# Mutating a nanobody against an ABM domain-containing protein

The target is a eukaryotic ABM domain-containing protein: MVYTLTVHLYANEDPESIPRIKAKLIEASRVYKQDKETVDWIVMQDVHDPRAFTIVERFEQESSQKYHLENPYWKTFDPYVVPLLGKPMDLRRHEELDISKEVKVPA

The starting nanobody, numbered sequentially along its chain: QVQLVESGGGLVQAGGSLRLSCAASGFDISTGLTAWYRQAPGKEREWVAAIFGSDGITKYADSVKGRFTISRDNAKNTVYLQMNSLKPEDTAVYYCYVLRDGTYWGQGTQVTVSA

Every structure and binding effect described here is predicted by computation rather than measured.

## 1. What does Asp101→Tyr do in the binder's CDR3?

The mutant is inferior to the starting design by the score. Asp101 forms a salt bridge with target Arg93, whereas the tyrosine version cannot be placed reliably on the target. Losing a small, negatively charged partner for that arginine is a plausible cause.

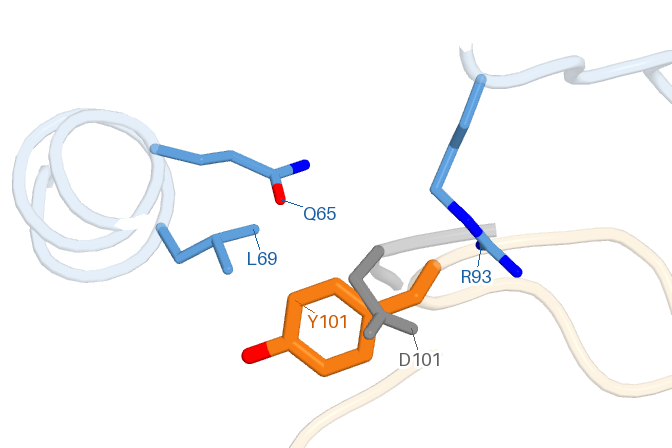
Asp101→Tyr, with the old side chain gray, the new one orange, and target Gln65, Leu69 and Arg93 blue. The close-ups each come from a single predicted structure, whose polar contacts are dashed; the text follows the consensus of the predictions, so the two can differ.

## 2. How does Ser54→Thr + Tyr104→Phe fare?

The calculation disfavors the pair. Ser54 in CDR2 only grazes target Trp74, while Tyr104 in CDR3 hydrogen-bonds to target Arg93. Phenylalanine's lack of a hydroxyl may matter, but the mutant's placement is uncertain and neither mutation is isolated.

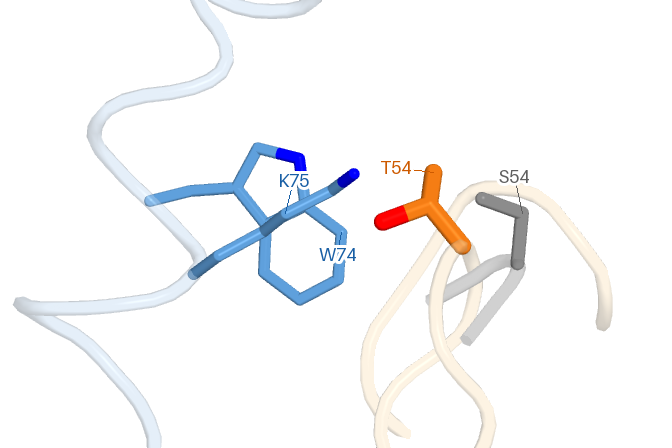
Ser54→Thr, overlaid on the earlier pose, with target Trp74 and Lys75.

## 3. What comes of Asp101→Thr?

It is inferior by the score. Threonine is close to aspartate in size, yet no dependable complex emerges. Without a charge it cannot reproduce the salt bridge to target Arg93, which suggests that being small is not enough.

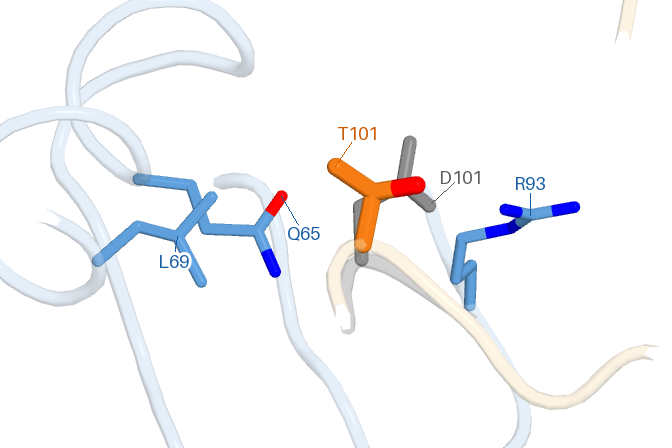
Asp101→Thr beside target Gln65, Leu69 and Arg93.

## 4. What is the effect of Tyr97→Leu?

This CDR3 mutant is disfavored by the calculation. Tyr97 rests against target Pro88 and hydrogen-bonds to the backbone of target Met89. Leucine offers neither ring nor hydroxyl, which may explain why the model finds no convincing fit.

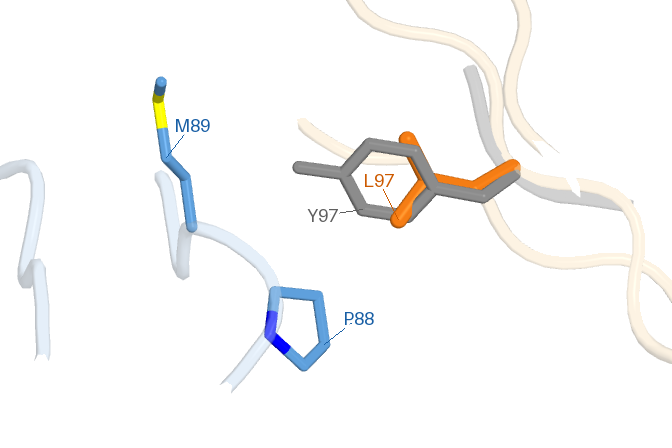
Tyr97→Leu, superimposed on the earlier pose, with target Pro88 and Met89.

## 5. How does Tyr104→Glu compare?

By the score it is inferior, so the starting design remains the incumbent. An acid might seem a natural replacement for a tyrosine that hydrogen-bonds to target Arg93. Salt bridges also need suitable geometry, however, and no trustworthy pose shows one forming.

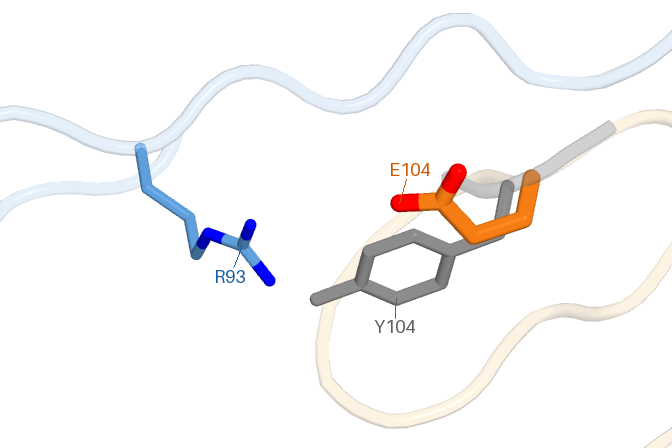
Tyr104→Glu near target Arg93.

## 6. What happens with Asp55→Glu?

The calculation favors this mutant, which becomes the incumbent. Both acids at this CDR2 position lie against target Lys75 and form a salt bridge with it. Glutamate's extra methylene may ease the reach, though the unchanged contacts do not explain the gain.

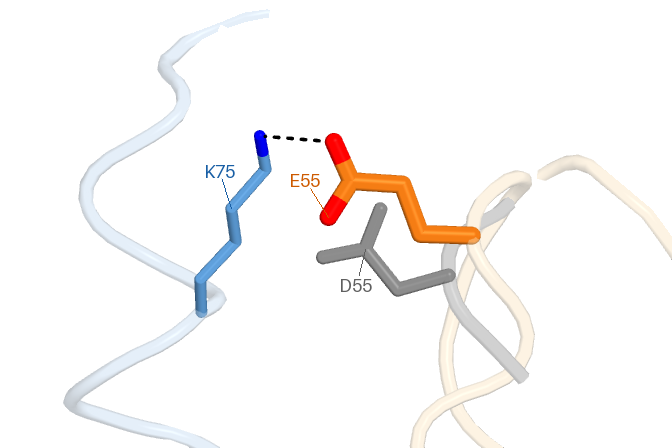
Asp55→Glu with target Lys75.

## 7. What does Asp101→Tyr do with the binder's Glu55 in place?

It is far inferior by the score. The incumbent's Asp101 still pairs with target Arg93, and substituting a bulky, neutral ring again leaves the complex unresolved.

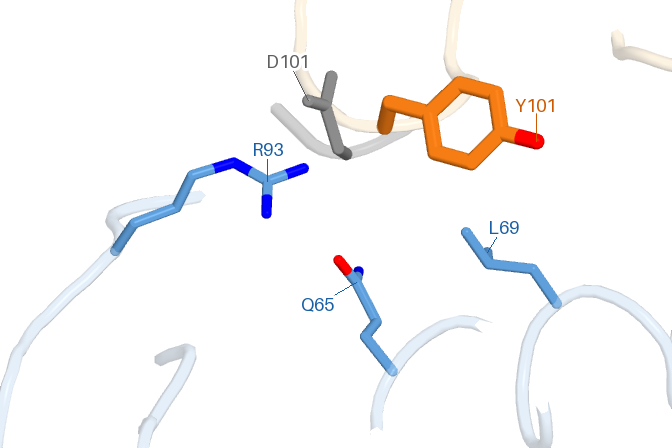
Asp101→Tyr among target Gln65, Leu69 and Arg93.

## 8. How does Glu55→Asp + Thr103→Gln turn out?

The combination is disfavored by the calculation. One mutation restores the shorter acid opposite target Lys75, and the other replaces a CDR3 threonine that leans on target Leu91. Undoing the earlier gain may contribute, but the new contacts are too uncertain to read.

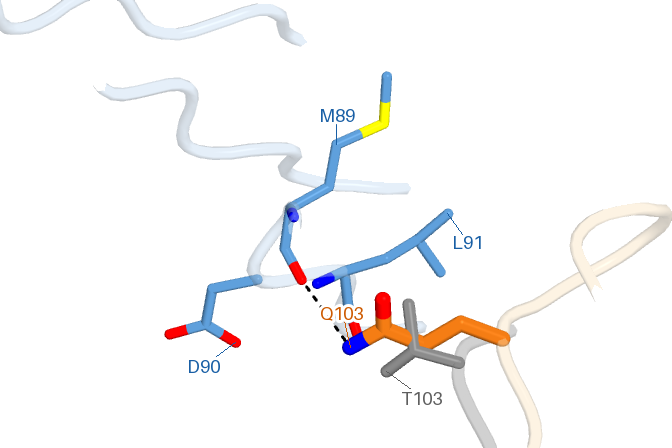
Thr103→Gln alongside target Met89, Asp90 and Leu91.

## 9. What about Arg100→Glu + Thr103→Ser?

The calculation strongly disfavors it. In CDR3, Arg100 brushes target Gln65 and Leu69, and Thr103 touches target Leu91. The mutant reverses a charge and removes a methyl group, and without a credible pose their effects cannot be separated.

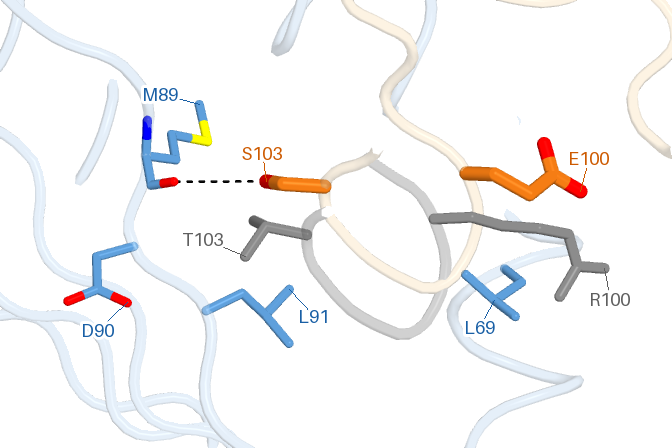
Arg100→Glu + Thr103→Ser with target Leu69, Met89, Asp90 and Leu91.

## 10. What follows from Gly102→Asp?

The result is inferior to the incumbent by the score. Gly102 in CDR3 makes only glancing contact with target Leu91 and Arg93. Aspartate adds charge and restricts the backbone, but its placement is unreliable, so the contacts leave this outcome unexplained.

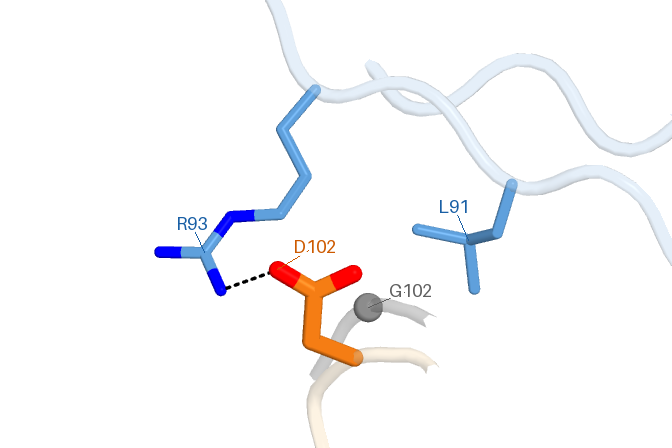
Gly102→Asp near target Leu91 and Arg93.

## 11. How does Phe52→Tyr + Asp101→Asn perform?

By the score, this mutant is far inferior. Phe52 in CDR2 nestles against target Trp74, Asp78, Pro79 and Val82, while binder Asp101 pairs with target Arg93. Adding a hydroxyl at a largely nonpolar patch could hurt, as could neutralizing the acid. No clear structure emerges to distinguish the two.

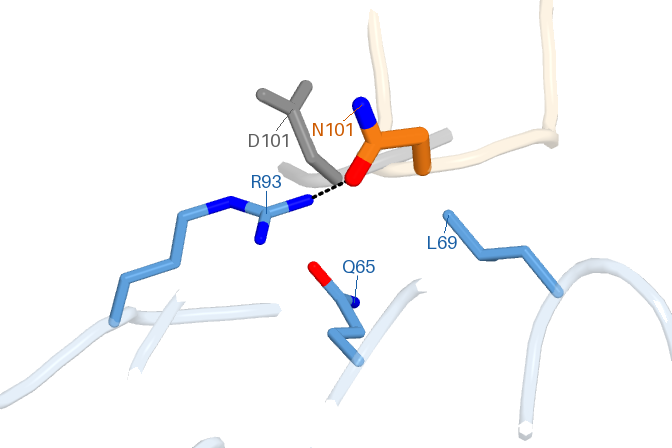
Asp101→Asn beside target Gln65, Leu69 and Arg93.

## 12. What does Thr103→Gln do alone?

It is superior by the score and joins Glu55 in the incumbent. Glutamine keeps threonine's contact with target Leu91 and adds hydrogen bonds to the backbone of target Met89 and Leu91. Its longer side chain plausibly brings an amide within reach of that backbone.

The surroundings shift too. Binder Arg45 meets target Pro88, and binder Asp101 gains a backbone hydrogen bond with target Gln65. Meanwhile, binder Tyr97 lets go of target Pro88 and Met89, and binder Leu99 leaves target Leu91.

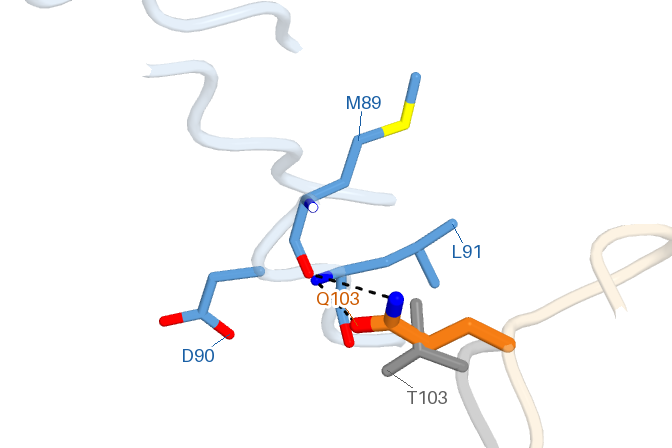
Thr103→Gln with target Met89, Asp90 and Leu91.

## 13. What results from Leu33→Gly + Phe52→Val?

The pair is heavily disfavored by the calculation. Leu33 in CDR1 contacts target Asp78, and binder Phe52 covers target Trp74, Asp78 and Pro79. Shrinking both probably strips packing from this helical surface, although the mutant has no reliable pose to confirm it.

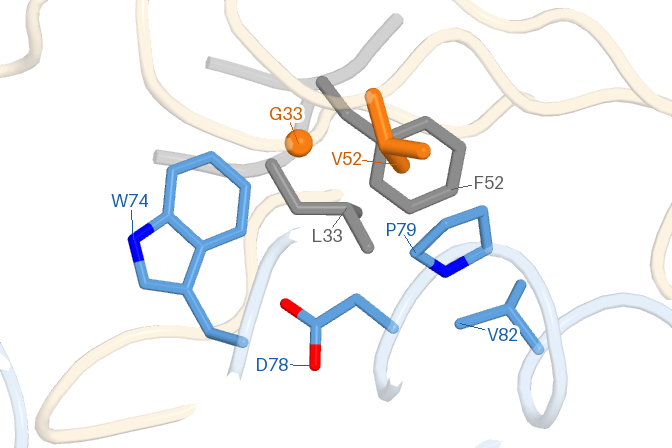
Leu33→Gly + Phe52→Val with target Trp74, Asp78, Pro79 and Val82.

## 14. Where does Thr34→Val stand?

It is about level by the score and is not kept. Neither of these similarly shaped side chains makes lasting contact with the target from this CDR1 position.

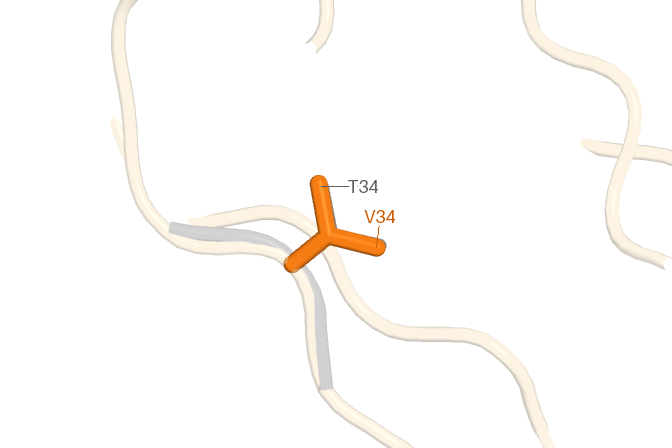
Thr34→Val, with no target residue close enough to draw.

## 15. How does Ile29→Val + Gly102→Asp fare?

The calculation favors the pair, and both mutations enter the incumbent. Position 29 in CDR1 has no stable target contact before or after. Binder Asp102 forms a salt bridge with target Arg93, which glycine only skimmed. Since Gly102→Asp was disfavored earlier, its value seems to depend on context, here the binder's Gln103 or Val29.

Elsewhere, binder Leu33 gains contact with target Pro79 and binder Glu44 with target Lys87. Binder Lys59 trades packing against target Pro79 for a hydrogen bond to its backbone. Binder Phe52 leaves target Asp78, and binder Glu55 loses its salt bridge to target Lys75.

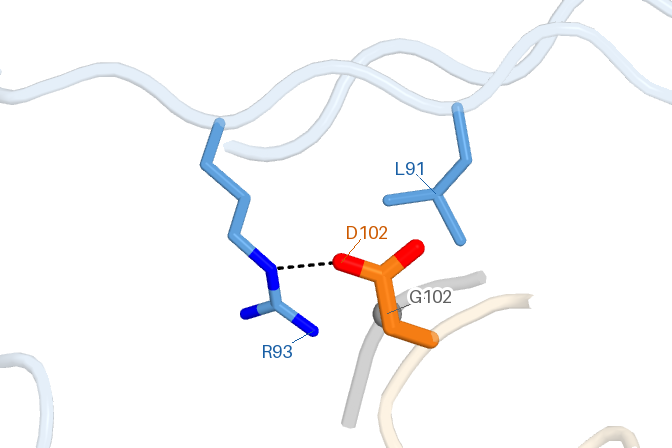
Gly102→Asp beside target Leu91 and Arg93.

## 16. What does Asp101→Tyr do next to the binder's Asp102?

It proves far inferior by the score. Asp101 now sits against target Leu69 and makes a backbone hydrogen bond with target Arg93, while the tyrosine mutant again cannot be placed with confidence. With the salt bridge now belonging to the neighboring residue, size or loop shape may matter here as well as charge.

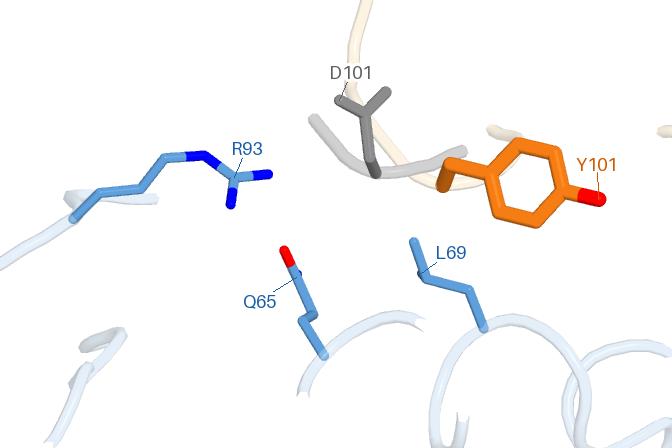
Asp101→Tyr with target Gln65, Leu69 and Arg93.

## 17. What comes of Leu33→Val + Arg100→Phe?

The calculation disfavors it by a wide margin. Binder Leu33 spans target Asp78 and Pro79, but the shorter valine reaches only Asp78. Binder Phe100, like the arginine, scarcely meets target Leu69.

Binder Phe52 picks up target Asp78 and Val82, and binder Lys59 swaps its hydrogen bond to target Pro79 for contact with Pro83. Binder Glu44 and Leu99 lose target Lys87 and Asp78, respectively. This rearrangement may be costly, but neither mutation can be blamed alone.

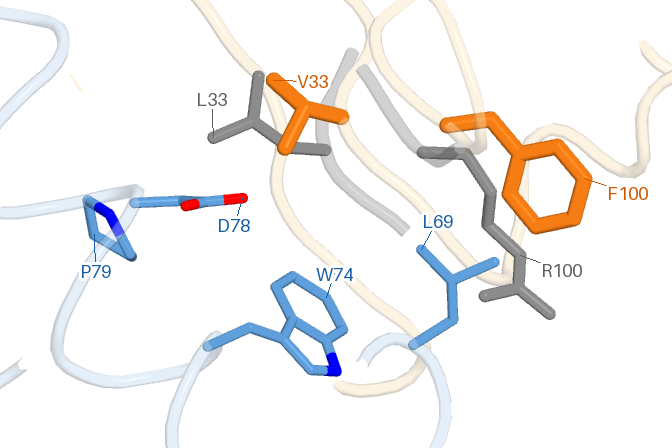
Leu33→Val + Arg100→Phe with target Leu69, Trp74, Asp78 and Pro79.

## 18. How does Thr34→Val compare on this incumbent?

The calculation has no real preference, and Thr34 stays. As before, neither residue steadily engages the target.

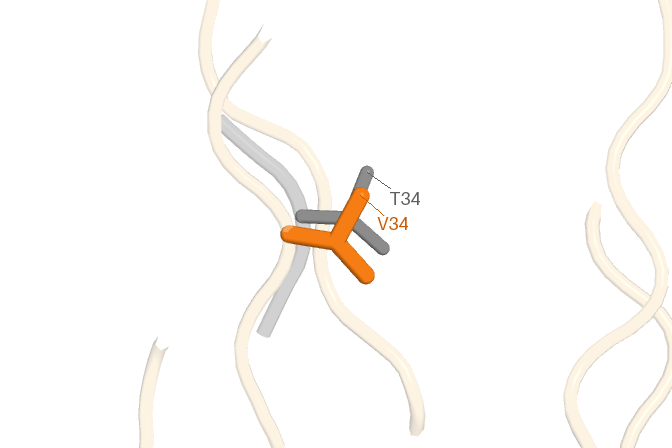
Thr34→Val, with no target residue near enough to show.

## 19. What happens with Asp102→Gly?

This reversion is far inferior by the score. The salt bridge to target Arg93 gives way to faint contact with target Leu91 and Arg93. Binder Phe52 gains target Trp74 and Asp78, and binder Glu55 pairs with target Lys75 again. However, binder Leu33 and Lys59 lose their interactions with target Pro79, and binder Leu99 loses target Asp78. Because the binder retains Val29, this mutant isolates Asp102 as important to the incumbent's predicted binding.

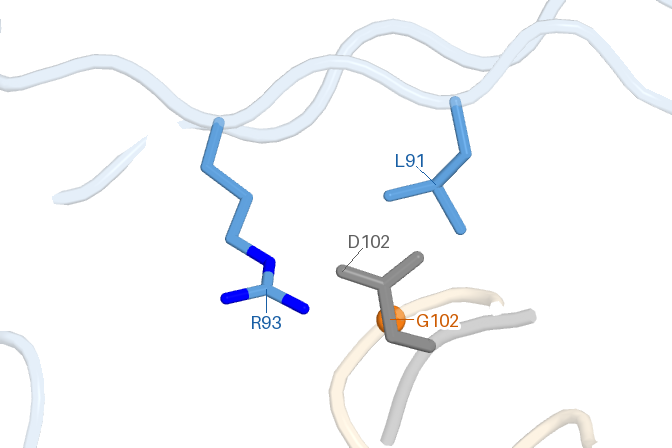
Asp102→Gly near target Leu91 and Arg93.

## Which design is best overall?

Mutant 15, carrying Ile29→Val + Asp55→Glu + Gly102→Asp + Thr103→Gln, is far superior to the start by the score. Its interface is predicted with moderate confidence.

Its sequence is: QVQLVESGGGLVQAGGSLRLSCAASGFDVSTGLTAWYRQAPGKEREWVAAIFGSEGITKYADSVKGRFTISRDNAKNTVYLQMNSLKPEDTAVYYCYVLRDDQYWGQGTQVTVSA

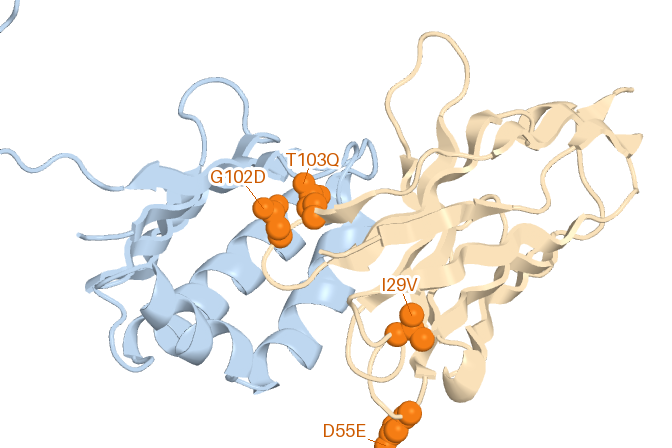
The final complex, with the target pale blue, the binder pale orange and side chains that differ from the start as orange spheres.

## What does this target want from a binder?

The predictions favor a polar CDR3 along the target's strand residues. An aspartate at binder position 102 pairs with target Arg93, and a glutamine at binder position 103 hydrogen-bonds to the backbone of target Met89. The benefit of that aspartate appears only with the binder's Gln103 and Val29 present. Binder position 101, beside target Leu69, is best left as aspartate.

On the helical surface, the predictions favor sizeable hydrophobic side chains: binder Leu33, Phe52 and Leu99 around target Asp78 and Pro79. Glutamate is preferred to aspartate at binder position 55, although the final model lacks its salt bridge. The binder's framework, never mutated here, also makes contact, with Trp47 on target Val82 and Pro83, and with Tyr37, Arg45 and Trp105 around target Pro88.

The calculations argue against tyrosine or threonine at binder position 101 and, in the starting design, against Tyr97→Leu and Tyr104→Glu. Mutants that shrink binder Leu33, alter Phe52 or replace Arg100 are strongly disfavored too, though that evidence comes only from paired mutations.